Scientist: The target is Stage V sporulation protein S from Chloroflexota: MAELIKVSGQSRSTAVAGAIAGVMREHGYAEIQAIGASAINQAIKAVTIARGYLEQDGIDLVLVPSFIDVEIEGSERTAVRFAVFRRPPTLKAPTNGKVVGQVAAAL

The starting design is an 89-residue minibinder: SWAYEPTDKDREIADKVILKNGVDLKKYDVKITGIRLRTKDDDGNDAYLKVFTFDFIDEDGNEQEWVLSLLQTLDGKTLRIYLEVHPVQ

Structure prediction before any mutation:
């Protein structure tokens, strides 16, 4: 079983995507934890990018979020946990696009 | 954590693999971001998954993000290498 992937607002979405892809190749299941809006944004972007990395492997992904409570420095914080599974072939999904690269020349 | 620094061996592997794909990292001002995760290899033995992002501006002025993943034994033997050359922008 692979280690929980913890994401912050400072995390690089491509690096997180590489970690997701690696865990999915080895285990077929990954868990991601994100606290706060910026981290959640990075986590979702990372899952999206990982779909691209995994196309060559014949693997696609589904994401099931849930709320969890975590303790940070004595305070209780609400985080989002993302459970990541391989998408079953019977569950249809849109193809992964290059939307960011298509609309933002300055990226 | 997301501040994992590559070892000298990790950097040697990265330079060689990325050079085989047409980029000499030594020519650029490269920003590296890394993570190391504890995992299992195909035989169920403990291993590290290391993921490095290399950010640089190429000779044409285009921003590049290359992602290298290394699966290594706990004592540093490299088992698998993945290079992602089509990052989503």
């Amino acid at each position: 079983m692979a280690e929980l992937i913890k994401v912050s607002g400072q995390s690089r979405s491509t690096a997180v995507a590489g970690a997701i892809a690696g865990v999915m190749r080895e285990h077929g299941y990954a868990e991601i934890q994100a606290i706060g809006a910026s981290a959640i944004n990075q986590a979702i972007k990372a899952v999206t990018i990982a779909r691209g990395y995994l196309e060559q492997d014949g693997i696609d992904l589904v994401l099931v979020p849930s709320f969890i409570d975590v303790e940070i420095e004595g305070s209780e914080r609400t985080a989002v946990r993302f459970a990541v599974f391989r998408r079953p072939p019977t569950l249809k999904a849109p193809t992964n696009g290059k939307v960011v690269g298509q609309v933002a020349a300055a990226l | 954590s997301w501040a994992y620094e590559p070892t000298d061996k990790d950097r040697e592997i990265a330079d060689k693999v990325i050079l085989k794909n047409g980029v000499d990292l030594k020519k650029y001002d490269v920003k590296i971001t890394g993570i190391r995760l504890r995992t299992k290899d195909d035989d169920g033995n403990d291993a590290y998954l290391k993921v490095f992002t290399f950010d640089f501006i190429d000779e044409d002025g285009n921003e590049q993000e290359w992602v290298l993943s290394l699966l290594q034994t706990l004592d540093g033997k490299t088992l698998r290498i993945y290079l992602e050359v089509h990052p989503v922008q």

What does the site look like?

Colleague: All structures and binding effects here are computed predictions, not measurements. The binder lays a sheet across a target helix, with its L49 and V51 covering the target's small A15, G18, A19 and G22. Charges flank that patch: binder D55 and E65 pair with target R12, and binder E84 with target R25. The binder's first strand also makes backbone hydrogen bonds to target E3.

Scientist: Each mutant is compared with the incumbent, the best design so far. What do the binder replacements T53M and E63I do together?

Colleague: The mutant ranks worse. T53, on the second strand, only grazes target T14 and A15, while E63, on the third, has no stable target contact. The mutant cannot be placed reliably, so contacts don't show which replacement is responsible.

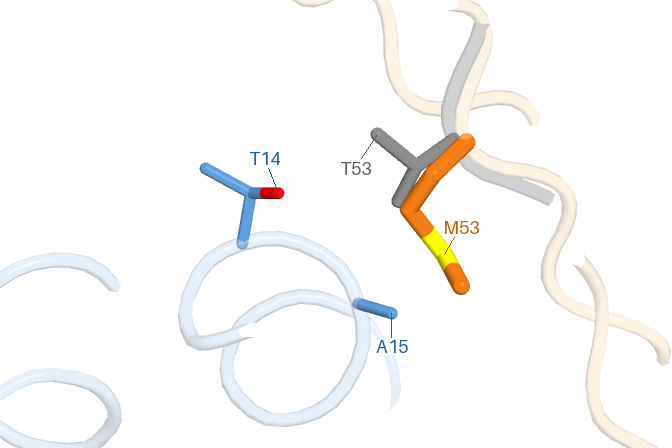
T53M overlaid on the earlier pose near target T14 and A15, with the old side chain gray, the new one orange and target residues blue. Each close-up shows one of several predicted models, with close polar atoms joined by dashes; the description keeps to bonds found in a majority of the models.

Scientist: And L49T, on the second strand?

Colleague: It is predicted to impair binding. Leucine rests against target A19 and G22, and with threonine no dependable pose emerges. A shorter side chain that branches next to the backbone may fit this flat patch poorly.

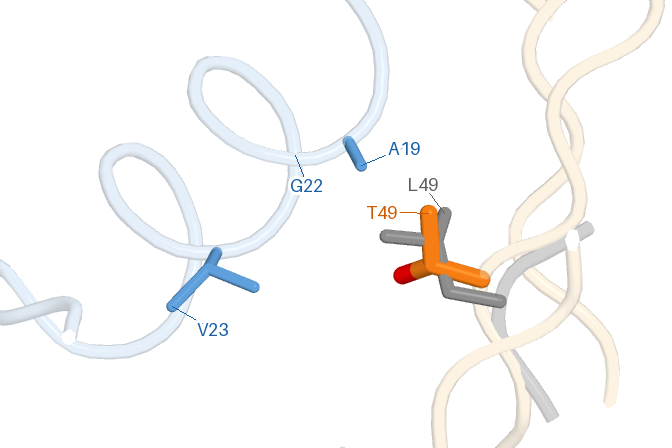
L49T with target A19, G22 and V23.

Scientist: What about T33R with V67L?

Colleague: That pair underperforms in silico. T33, on the first strand, brushes target R12, and V67, on the third, sits against target T14. Charge repulsion or crowding by leucine could be responsible, but the mutant's pose is too uncertain to say.

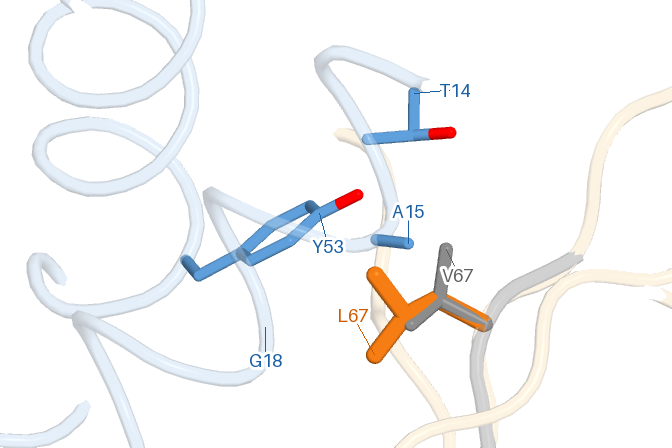
V67L overlaid on the earlier pose, with target T14, A15, G18 and Y53.

Scientist: How does T53G fare alone?

Colleague: Predicted affinity is lower. Glycine removes the side chain beside target T14 and A15, and the binder has no convincing placement. Since threonine favors strands and glycine is flexible, the cost may lie in a looser sheet.

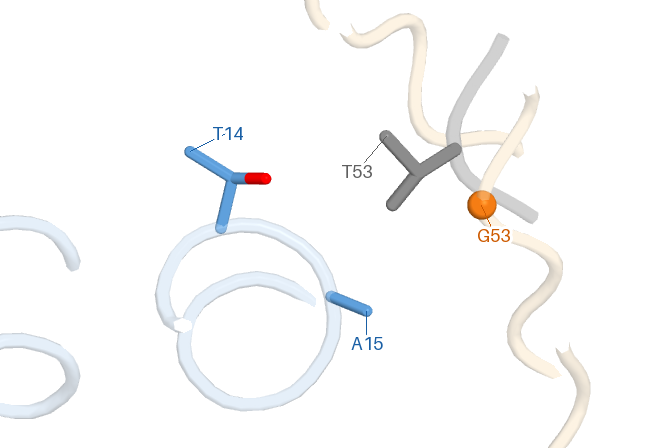
T53G with target T14 and A15.

Scientist: What happens with E84Y, on the fourth strand?

Colleague: It ranks far better and becomes the incumbent. Glutamate forms a salt bridge with target R25 and lies against target Y53. Tyrosine hydrogen-bonds to R25, keeps Y53 and also reaches target V103, so its ring and hydroxyl seem to suit this partly nonpolar spot. Elsewhere, binder T53 settles against target A15, and binder I81 gains packing and a backbone hydrogen bond with target L107.

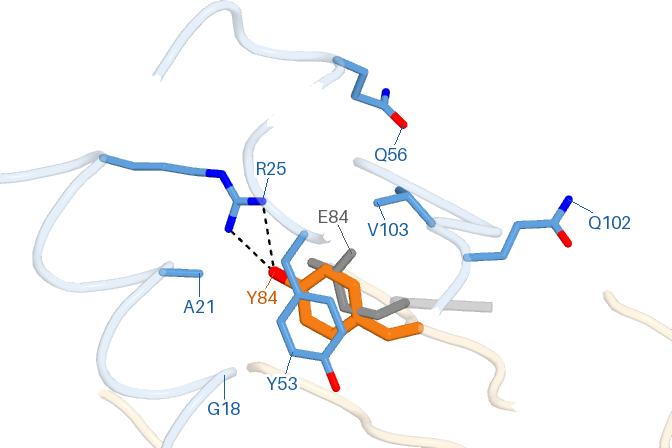
E84Y with target residues including R25, Y53 and V103.

Scientist: On top of that, T39M and Y82M?

Colleague: The combination is computed to be favorable, and both are carried forward. On the first strand, T39 touches target A2 and hydrogen-bonds to H27; methionine gives up that bond but stretches across target A2, V23, E26 and H27. On the fourth, M82 meets target R25 and A106, as tyrosine does. Binder K40 also gains a backbone bond to target M1, and binder R80 contacts target R25. The broader packing at 39 is a plausible cause, though neither replacement is tested alone.

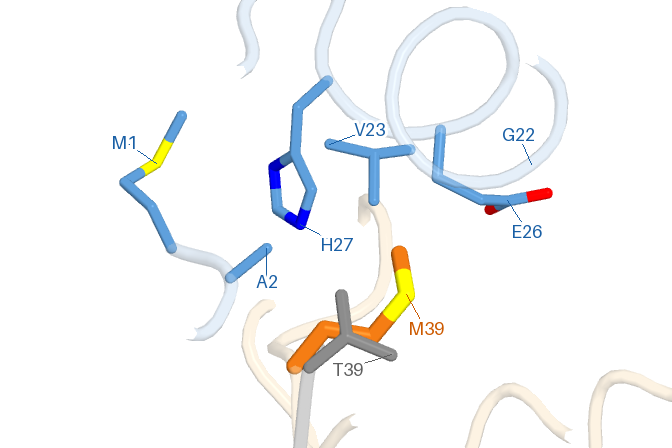
T39M with target residues including A2, V23, E26 and H27.

Scientist: And I81V, on the fourth strand?

Colleague: It ranks worse. Valine still touches target L107, but the backbone hydrogen bond to it disappears, as does one between binder L83 and target A105. Isoleucine's extra carbon may help hold the two strands together.

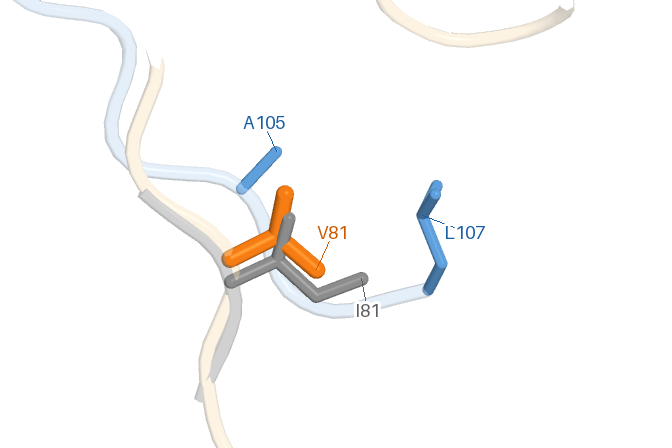
I81V with target A105 and L107.

Scientist: What about L49F with D55A?

Colleague: Predicted affinity is far lower. Phenylalanine covers target A19 and G22 like leucine, while alanine at 55, on the same strand, loses the salt bridge to target R12. Despite some new packing elsewhere, binder L71 and R80 lose their packing against target E26 and R25, and binder I81 its backbone bond. The missing charge, the bulky ring or both could be responsible.

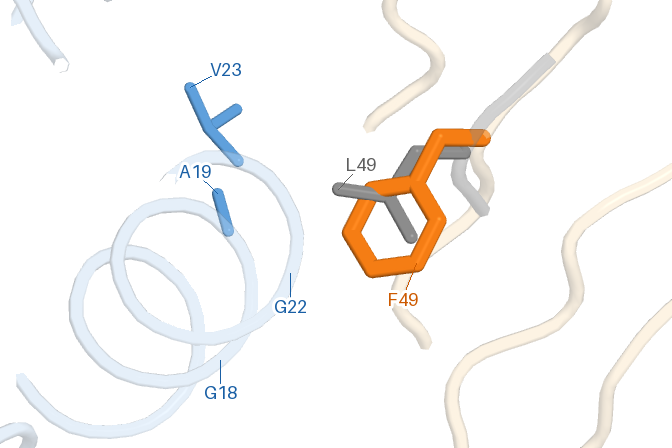
L49F with target G18, A19, G22 and V23.

Scientist: And L49N by itself?

Colleague: It ranks about the same, so leucine stays. Asparagine trades the packing against target A19 and G22 for a hydrogen bond to the A19 backbone. It resembles leucine in outline more than threonine does, which suggests that shape matters more here than hydrophobicity.

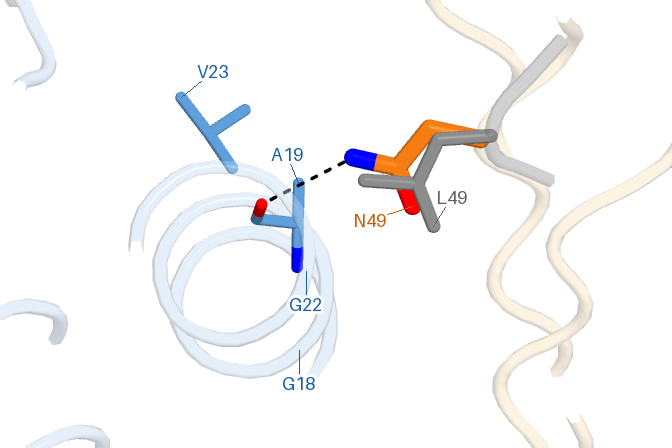
L49N with target G18, A19, G22 and V23.

Scientist: What does H86V do, late in the fourth strand?

Colleague: It is computed to be unfavorable. Histidine nestles among target T14, Y53, V100 and G101 and hydrogen-bonds to Y53. Valine retains only T14, and contacts along the binder's strand rearrange, with gains at target V103 and losses at A104, A106 and L107. Valine is probably too short, and its side chain cannot hydrogen-bond.

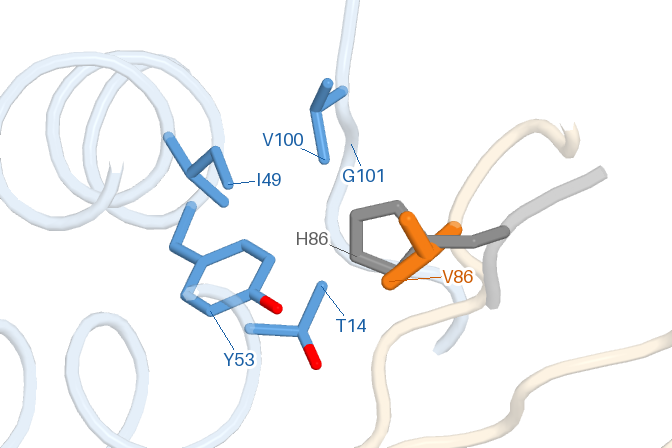
H86V with target T14, I49, Y53, V100 and G101.

Scientist: And H86L together with the reversion M39T?

Colleague: That mutant ranks far worse. Leucine merely skims target T14 and G101, with no bond to Y53. Threonine regains its hydrogen bond to target H27 but gives up V23 and E26, and binder K40 loses its backbone bond to target M1. Thinning two separate patches at once may explain the size of the drop.

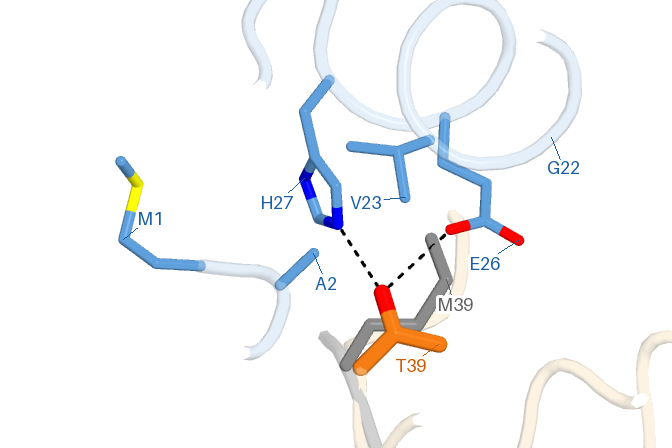
M39T with target residues including A2, V23, E26 and H27.

Scientist: How about K40L, on the first strand?

Colleague: Predicted affinity is essentially unchanged, and lysine stays. Both residues bond to target M1 and H27 through their own backbone, which may be why the swap is tolerated. Leucine's added contact with H27 brings no evident benefit.

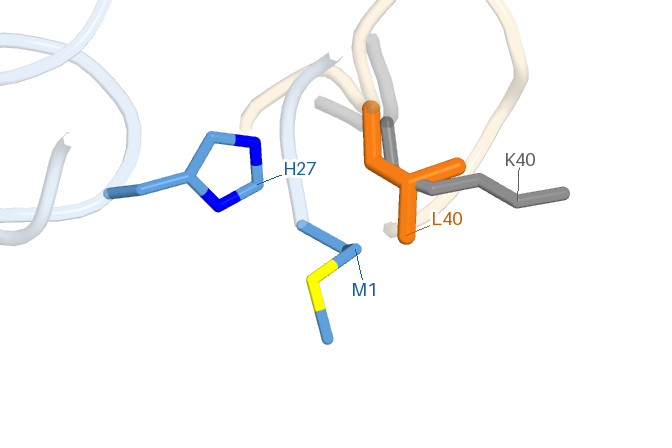
K40L with target M1 and H27.

Scientist: What about N21D with K40G?

Colleague: Together they are predicted to impair binding severely. N21, in the binder's helix, lightly touches target A104 and A105, whereas aspartate makes no lasting contact. Glycine at 40 loses the backbone bonds to target M1 and H27. Flexibility could be the reason, but the new charge at 21 may contribute.

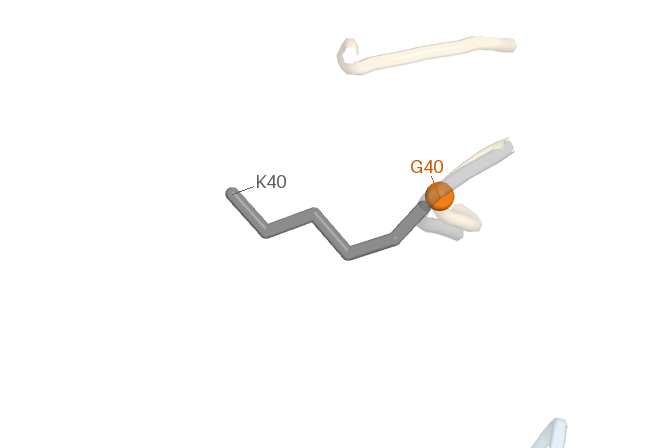
K40G, with the old binder overlaid on the new pose and no target residue near enough to draw.

Scientist: And N21D with R38L?

Colleague: This pair underperforms in silico by a wide margin. D21 again sits clear of the target, while L38, on the first strand, keeps arginine's backbone bonds to target E3. Farther off, binder W2 loses target V16, binder M39 loses target V23, and binder I81 loses its backbone bond. The local contacts explain little. N21D is suspect because both mutants carrying it fall sharply, but it is never isolated.

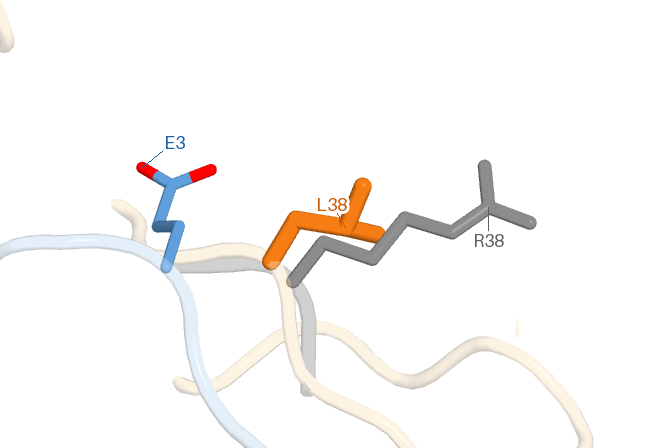
R38L with target E3.

Scientist: What does D55E do?

Colleague: It is computed to be neutral, so aspartate remains. Either acid forms the salt bridge with target R12, suggesting that this contact tolerates a change in length.

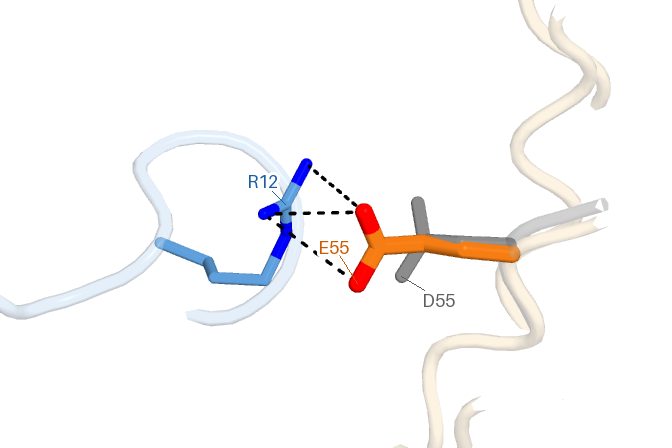
D55E with target R12.

Scientist: And D42R, in the loop after the first strand?

Colleague: It is predicted to improve binding and joins the incumbent. Aspartate puts a negative charge close to target E26. Arginine instead lies along E26, forms a salt bridge with it and hydrogen-bonds to the backbone of target R25. Turning repulsion into attraction likely outweighs the lost hydrogen bond between binder W2 and target K6.

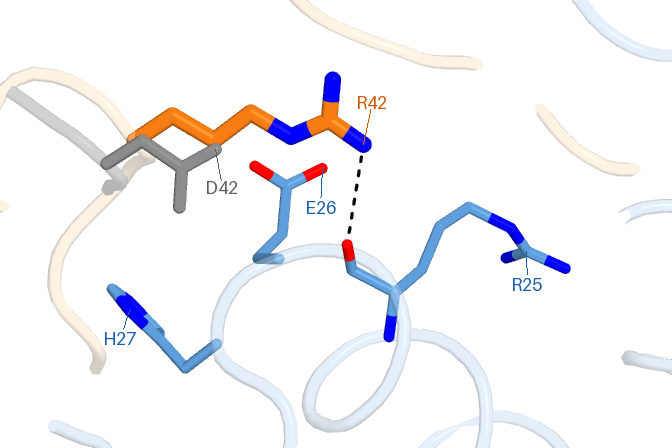
D42R with target R25, E26 and H27.

Scientist: Which design is best overall?

Colleague: The one carrying T39M, D42R, Y82M and E84Y, which ranks far better than the start: SWAYEPTDKDREIADKVILKNGVDLKKYDVKITGIRLRMKDRDGNDAYLKVFTFDFIDEDGNEQEWVLSLLQTLDGKTLRIMLYVHPVQ

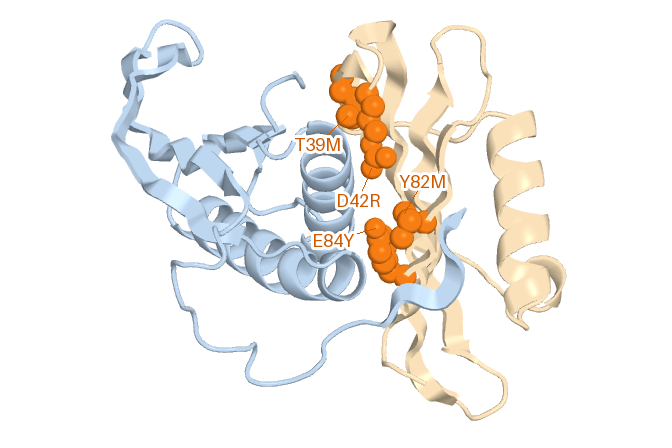
The final complex, with the target pale blue, the binder pale orange and side chains that differ from the start as orange spheres.

Scientist: So what does this target want from a binder?

Colleague: The predictions favor a sheet that covers the target's helix and pairs with its backbone at both edges. On the binder's fourth strand, they prefer isoleucine at 81 against target L107, and hydrogen-bonding rings, tyrosine at 84 and histidine at 86, around target Y53. Methionines at 39 and 82 are favored as a pair. They also favor complementary charges, with arginine at 42 facing target E26 and either acid at 55 facing target R12. Binder position 49 accepts leucine or asparagine, and 40 accepts lysine or leucine.

They disfavor threonine at 49, glycine at 53, and valine at 81 or 86. The steepest predicted losses come from paired replacements, so N21D, R38L, K40G, L49F, D55A, M39T and H86L call for caution, though their individual costs are unknown.